Engineering a Nanobody Against a Molybdenum Cofactor Carrier

The target was a molybdenum cofactor carrier from Geobacteraceae, or possibly one domain of it. Its binding site combined largely charged helical surfaces with neighboring loops rich in proline and isoleucine.

Target sequence: MMLKKVISGGQTGVDRAGLDAAMDAGIPVGGCCPKGRKSEDGTIPDIYPLQELSTTQYHIRTEKNVVESDGTLILNKGPLTQGTKATYEYTQQHHKAYLIVQLDAEQMIDPAQVVRWIEGQQIRVLNVAGPRESKFPEGIYREASLYLGKVFSMLKEDH

Starting nanobody sequence: QVQLQESGGGLVQAGGSLRLSCAASGSLSGLRAMGWYRQAPGKQRELVAAITKGGITYYANSVKGRFTISRDNAANTVYLQMNSLKPEDTAVYYCNVFFRNYSGKHKDYWGQGTQVTVSS

Predicted structure:
Amino acid sequence: MMLKKVISGGQTGVDRAGLDAAMDAGIPVGGCCPKGRKSEDGTIPDIYPLQELSTTQYHIRTEKNVVESDGTLILNKGPLTQGTKATYEYTQQHHKAYLIVQLDAEQMIDPAQVVRWIEGQQIRVLNVAGPRESKFPEGIYREASLYLGKVFSMLKEDH
Amino acid sequence: QVQLQESGGGLVQAGGSLRLSCAASGSLSGLRAMGWYRQAPGKQRELVAAITKGGITYYANSVKGRFTISRDNAANTVYLQMNSLKPEDTAVYYCNVFFRNYSGKHKDYWGQGTQVTVSS
């Protein structure tokens, strides 16, 4: 398997789903988090091996995760806003590979297409980003976890 | 709802070895990881080693190369092999089971703790 590591910022929602789905699939995880291991649900649990930065600012963590990955996978619903938009903008600024999966699209990119993108871009370190849990009344964590579980399961089955 | 049965602690001379075990039973759906934390007198509890449902391991820097965590998935039992023990490894070692629900909220279950004492 070419993919060696999944990283995120450790925030609720898509960030956490990426780490959890990767762990379930036996893929190493990492990434950067703000000083104090901050997230909207409190302190990020120690089980997530994230590098704590010296700053409390989320955007610095977000930029670092983009730059230190080979590509960024964004799972999104609705318009790109806030930290998810910032992630997209950082991929543009730094000329990094990206893919946006719009989970509420009529013809959503399927997991097999994501696998082909990962392989085609030769991604070894994948950054996962998207909205935090509180952005939606129904959340996004469960939906993202199921989607990413399929992606990572397909990658693992080839080995 | 979750029961943890720990064993394997004790007194050992520096350079010696111990093997801890922790068996989890009860309602185990949602289990993401198992492992050990330790707490020495006057110190905060710290993560020592963990192993995820998918088999990924994590170690504190202070124990890398000396400790090995492993898991028997069928028995929901985790083992910590502690080699080349040092006096600074002296602590109460707590088994930890980490759960996450469908909305991403977590819950930890803790064992009662097992004393490990390493004499010089």

Residues are numbered sequentially along each chain, not by an antibody scheme. The target's helices supplied Arg16, Asp20, Met23, Asp24, Glu133, Tyr141 and Arg142, and its loops supplied Gly26 to Pro28 and Pro45 to Pro49. All structures, and all effects on binding, were computed rather than measured. Each variant was made from the best design so far, called the working design, and compared with it.

1. The first variant had histidine in place of Asn101, a CDR3 residue that only grazed target Tyr141. The predicted effect was negative, and asparagine stayed. The complex could not be modelled reliably, so no contacts were available to explain the loss.

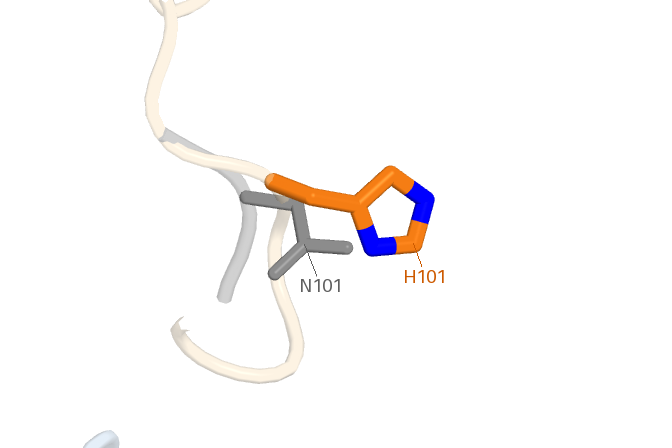
Histidine (orange) in place of binder Asn101 (gray), with no target residue, otherwise shown in blue, near enough to draw. Only one of the repeated predictions is pictured each time, with dashes for its possible hydrogen bonds; the discussion ignores those that don't recur across predictions.

2. Valine in place of Ile56 in CDR2 was paired with lysine in place of Arg100 in CDR3. Ile56 had rested on target Gly26, Ile27 and Pro28. Arg100 had formed a salt bridge with target Asp20 and a hydrogen bond with Tyr48, but lay against the like-charged Arg16. The predicted effect was positive, and both swaps entered the working design. Val56 still met Gly26 and Pro28, Lys100 only brushed target Asp24, and binder Arg32 gained a salt bridge to Asp20. Reduced repulsion from Arg16 may have helped, although neither swap was tested alone.

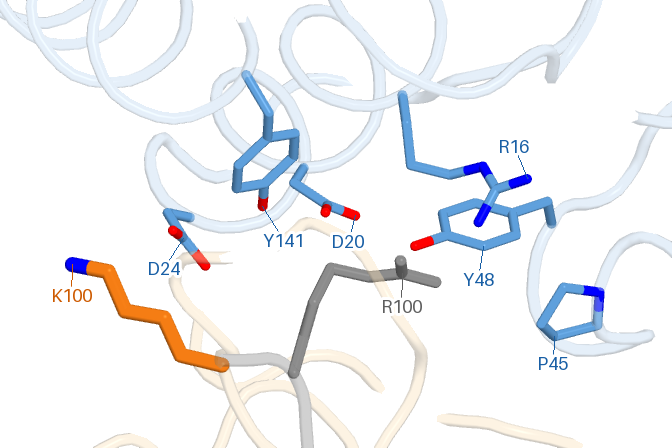
Lysine in place of binder Arg100, with target Arg16, Asp20, Asp24 and Tyr48.

3. This variant carried lysine in place of Arg32 in CDR1 and leucine in place of Gly54 in CDR2. Arg32 had formed salt bridges with target Asp20 and Asp24 and leaned on Met23, while Gly54 lightly touched target Gly26. The pair had a strongly negative predicted effect and was dropped. No dependable binding arrangement emerged. Leucine may have crowded a turn suited to glycine, but the two contributions could not be separated.

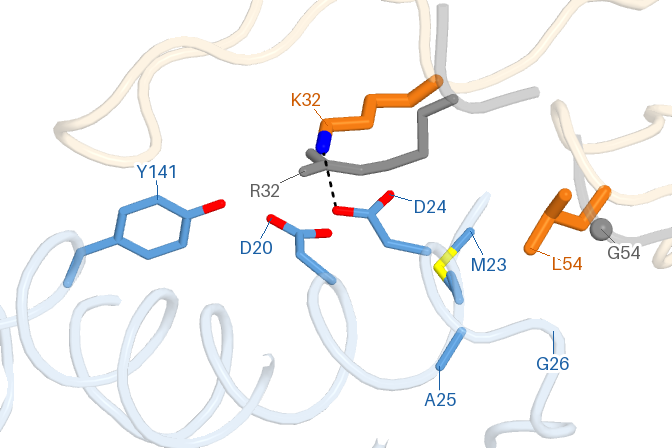
Lysine and leucine in place of binder Arg32 and Gly54, with target Asp20, Met23, Asp24 and Gly26.

4. Leucine was tried in place of Phe99, a CDR3 residue with no consistent target contact. The predicted effect was strongly negative, so phenylalanine remained. The nanobody could no longer be placed with confidence, perhaps because the ring had supported the shape of CDR3 from within.

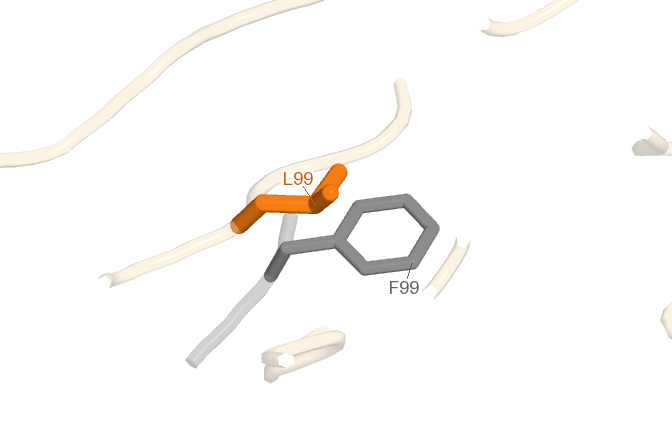
Leucine in place of binder Phe99, with no target residue near enough to draw.

5. Aspartate went in place of Ser103, which sat in CDR3 at the edge of target Glu133 and Tyr141. Its predicted effect was strongly negative, and serine was retained. Asp103 made the same marginal contacts, while binder Thr52 and Phe98 gained packing on target Met23 and Pro45, respectively. Repulsion between the new carboxylate and Glu133 plausibly outweighed those gains.

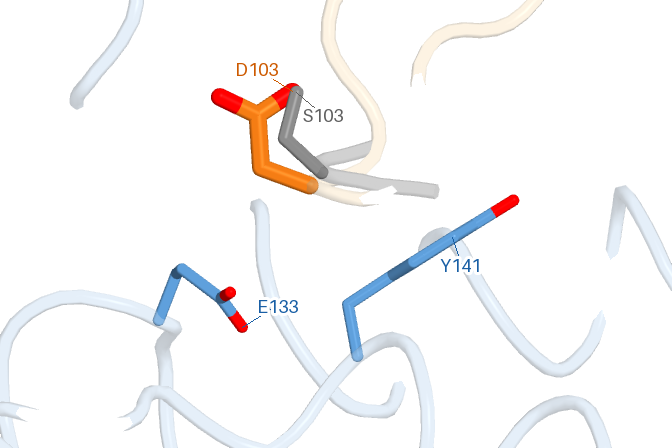
Aspartate in place of binder Ser103, with target Glu133 and Tyr141.

6. Two CDR2 swaps came together, isoleucine in place of Val56 and phenylalanine in place of Tyr58. Val56 had lain against target Gly26 and Pro28, while Tyr58 had touched target Pro49 and hydrogen-bonded to the backbone of Val29. The predicted effect was strongly negative, and neither was kept. Ile56 met the same partners as valine, and Phe58 contacted target Ile47 and Pro49. Losing the tyrosine hydroxyl and its hydrogen bond was a likely cost, though the extra bulk at position 56 may also have mattered.

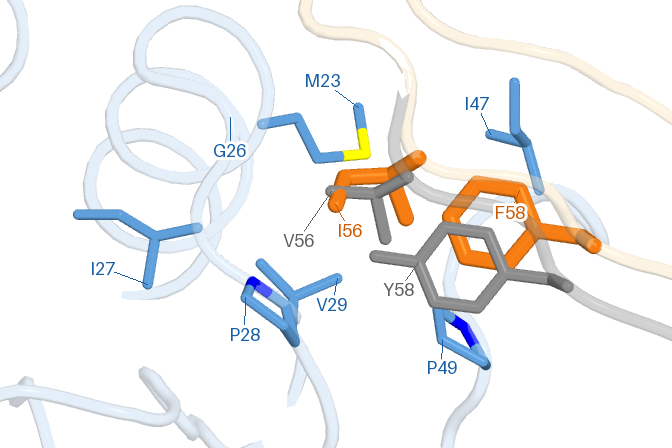
Isoleucine and phenylalanine in place of binder Val56 and Tyr58, with target Gly26, Pro28, Val29, Ile47 and Pro49.

7. Tryptophan in place of Tyr58 accompanied threonine in place of Ser103. The tyrosine had engaged target Val29 and Pro49, and the serine had skimmed Glu133 and Tyr141. A strongly negative predicted effect left the working design unchanged. With no reliable model of the complex, the cause remained uncertain, although tryptophan's larger ring was unlikely to reproduce the tyrosine's hydrogen bond.

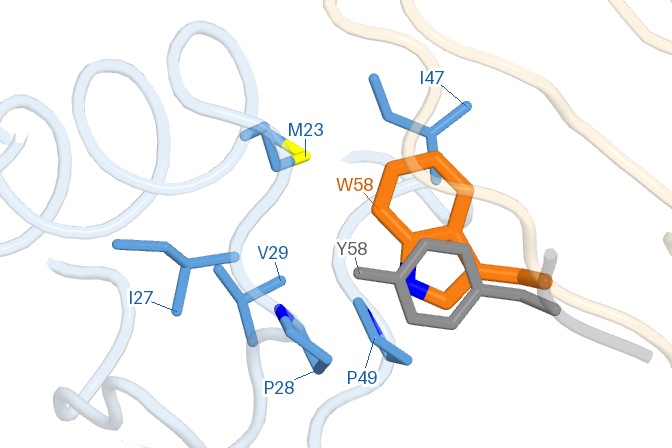
Tryptophan in place of binder Tyr58, with target Pro28, Val29, Ile47 and Pro49.

8. Glutamate was introduced in place of His106, a CDR3 residue resting on target Pro45. The predicted effect was negative, and histidine stayed. Glu106 kept that contact and formed a salt bridge with target Arg16, but it also approached target Asp41, and binder Lys100 now lay near Arg16. On this surface of mixed charge, the new repulsions may have cost more than the salt bridge returned.

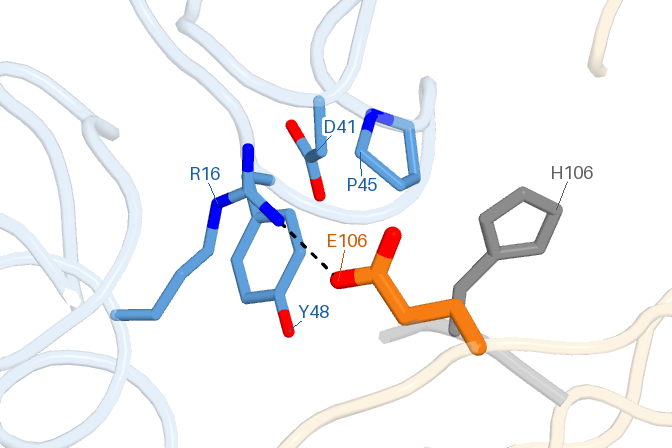
Glutamate in place of binder His106, with target Arg16, Asp41, Pro45 and Tyr48.

9. The next variant had threonine in place of Gly54, which bordered target Gly26, and serine in place of His106, which lay on target Pro45. Together they had a strongly negative predicted effect and were discarded. Thr54 hydrogen-bonded to the target backbone at Met23 and Gly26, but Ser106 scarcely reached Pro45. Binder Arg32 also lost its salt bridge to target Asp20, and binder Val56 left target Pro28. The new hydrogen bonds apparently could not repay these losses.

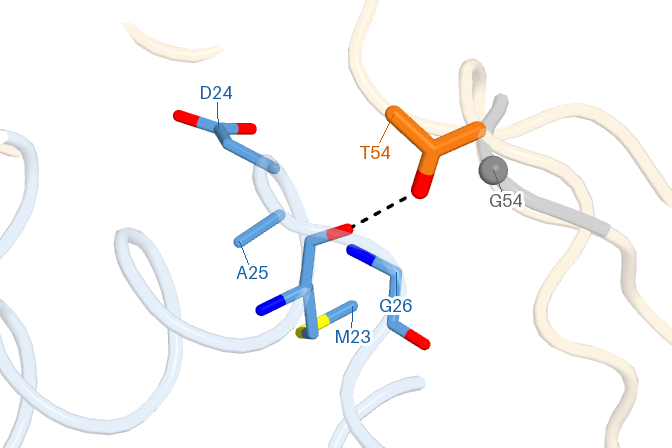
Threonine in place of binder Gly54, with target Met23, Asp24, Ala25 and Gly26.

10. Lysine in place of Arg32 returned, now with phenylalanine in place of Tyr102 in CDR3. Arg32 had engaged target Asp20, Met23 and Asp24, and Tyr102 had leaned on target Arg142. The predicted effect was positive, and both swaps were carried forward. Lys32 kept only the Asp24 salt bridge, and Phe102 grazed target Tyr141 and Arg142. Binder Thr52 and Gly54, however, gained hydrogen bonds to the Met23 backbone, so closer seating of CDR2 may explain the gain. Neither swap could be credited alone, but the result cast suspicion on Leu54 in variant 3.

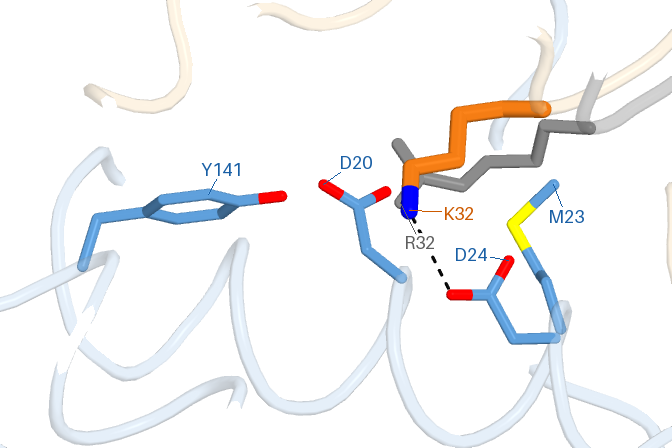
Lysine in place of binder Arg32, with target Asp20, Met23, Asp24 and Tyr141.

11. Isoleucine was put in place of Thr52, the CDR2 residue that touched target Met23 and hydrogen-bonded to its backbone. The predicted effect proved strongly negative, so threonine remained. Ile52 reached target Met23 and Ile47, but the nanobody shifted, and the hydrogen bonds from binder positions 52 and 54 disappeared. A larger side chain with no hydroxyl probably unseated this turn.

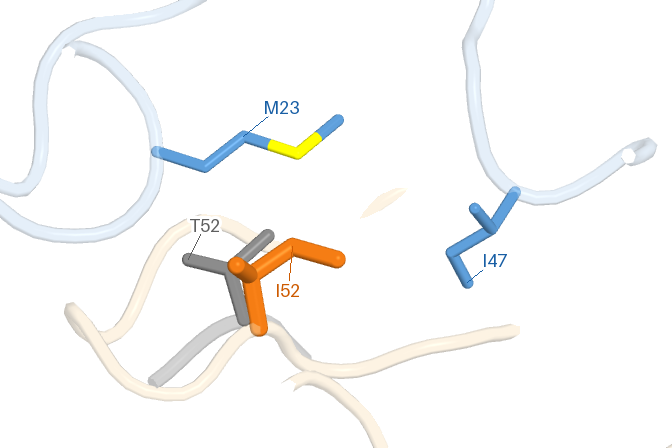
Isoleucine in place of binder Thr52, with target Met23 and Ile47.

12. Leucine went in place of Gly104, a CDR3 residue in faint contact with target Tyr141. This swap had a strongly negative predicted effect and was set aside. Leu104 pressed against target Thr12, Arg16, Glu133 and Tyr141, while target Tyr48 lost its packing with binder Phe98 and a hydrogen bond that Lys100 made in the working design. The added bulk, in largely polar surroundings, may have pushed CDR3 away from better contacts.

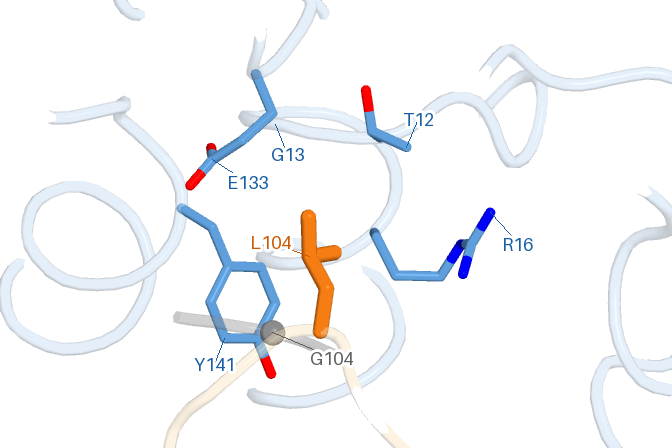
Leucine in place of binder Gly104, with target Thr12, Arg16, Glu133 and Tyr141.

13. Serine was tried in place of Lys53, a CDR2 residue that only brushed target Met23 and Asp24. The predicted effect was positive, and the swap joined the working design. Ser53 hydrogen-bonded to Asp24, and binder Lys32 gained packing against target Asp20. A short, well-placed hydroxyl seemed to suit this acidic patch better than a long, loosely engaged positive side chain.

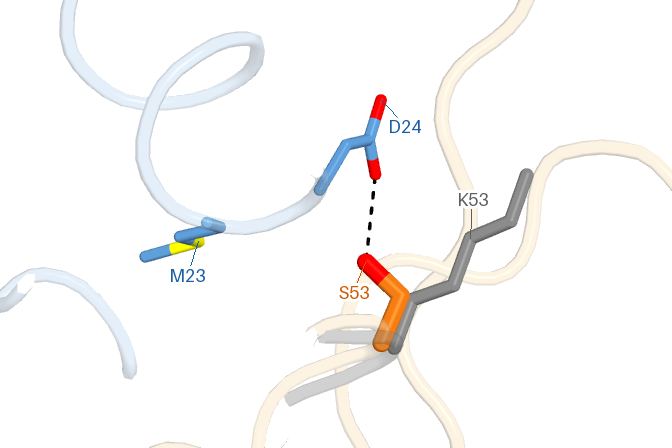
Serine in place of binder Lys53, with target Met23 and Asp24.

14. Proline was introduced in place of Thr57, a CDR2 residue without a lasting target contact. Its predicted effect was positive, and it was kept. Pro57 made no regular contact either, and binder Val56 lost one with target Ile27, so the contacts did not explain the gain. Proline restricts the backbone and may have steadied the segment between Val56 and Tyr58.

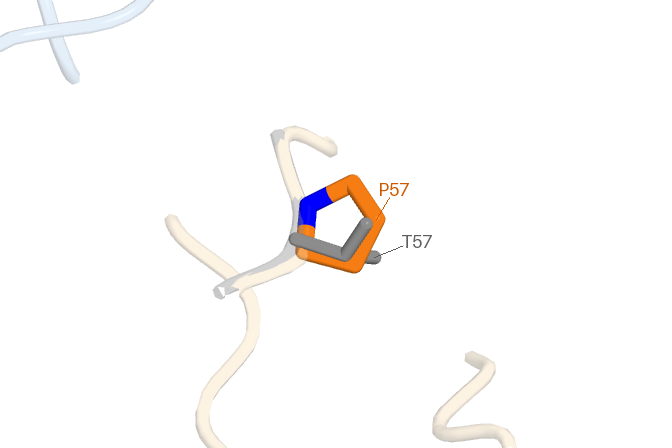
Proline in place of binder Thr57, with no target residue near enough to draw.

15. Tyrosine in place of Asn101 was combined with leucine in place of Phe102. Asn101 had grazed target Tyr141, and Phe102 by now rested on target Arg142. The predicted effect was roughly neutral, and the working design stood. Tyr101 and Leu102 touched these target residues only lightly, and binder Lys100 lost its hydrogen bond to target Tyr48. Either both swaps were tolerated or their effects offset each other.

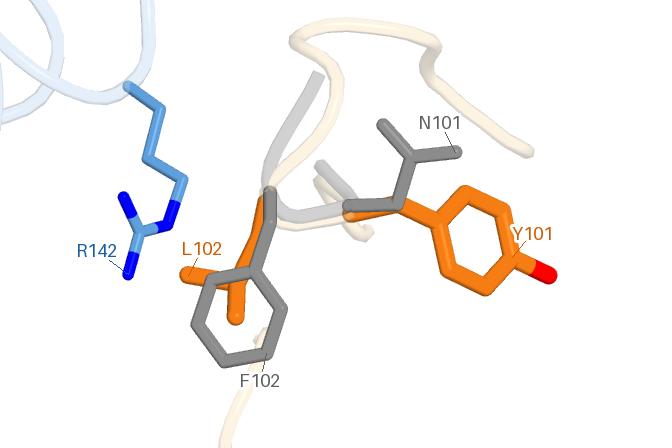
Tyrosine and leucine in place of binder Asn101 and Phe102, with target Arg142.

The best design was variant 14, which carried Lys32, Ser53, Val56, Pro57, Lys100 and Phe102. Relative to the start, their combined predicted effect was strongly positive, and the interface was modelled with confidence.

Final nanobody sequence: QVQLQESGGGLVQAGGSLRLSCAASGSLSGLKAMGWYRQAPGKQRELVAAITSGGVPYYANSVKGRFTISRDNAANTVYLQMNSLKPEDTAVYYCNVFFKNFSGKHKDYWGQGTQVTVSS

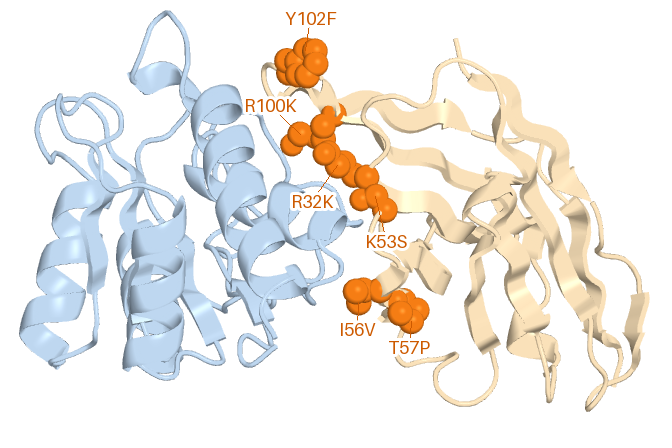
The whole final complex, with the target pale blue, the binder pale orange and the side chains that differ from the start as orange spheres.

At the target's acidic helix, the predictions favored positive and small polar side chains. Binder Lys32 and Ser53 engaged target Asp24, while binder Lys100 paired with target Asp20 and hydrogen-bonded to Tyr48, despite lying near Arg16. Beside target Met23, they favored a compact CDR2 turn with threonine at 52 and glycine at 54.

On the target's loops, the predictions favored nonpolar and aromatic packing. Binder Ala33, Leu47, Ala50, Tyr58 and Phe98 surrounded target Ile47, whose backbone was the hydrogen-bond partner of Tyr58 in the final model. Binder Val56 covered target Gly26 and Pro28, and the rings of Phe98 and His106 met target Pro45. Behind the interface, binder Pro57 and Phe99 were preferred. The predictions argued against bulk at binder positions 52 and 104, and probably 54, against acidic side chains at 103 and 106, and, less certainly, against replacing Tyr58.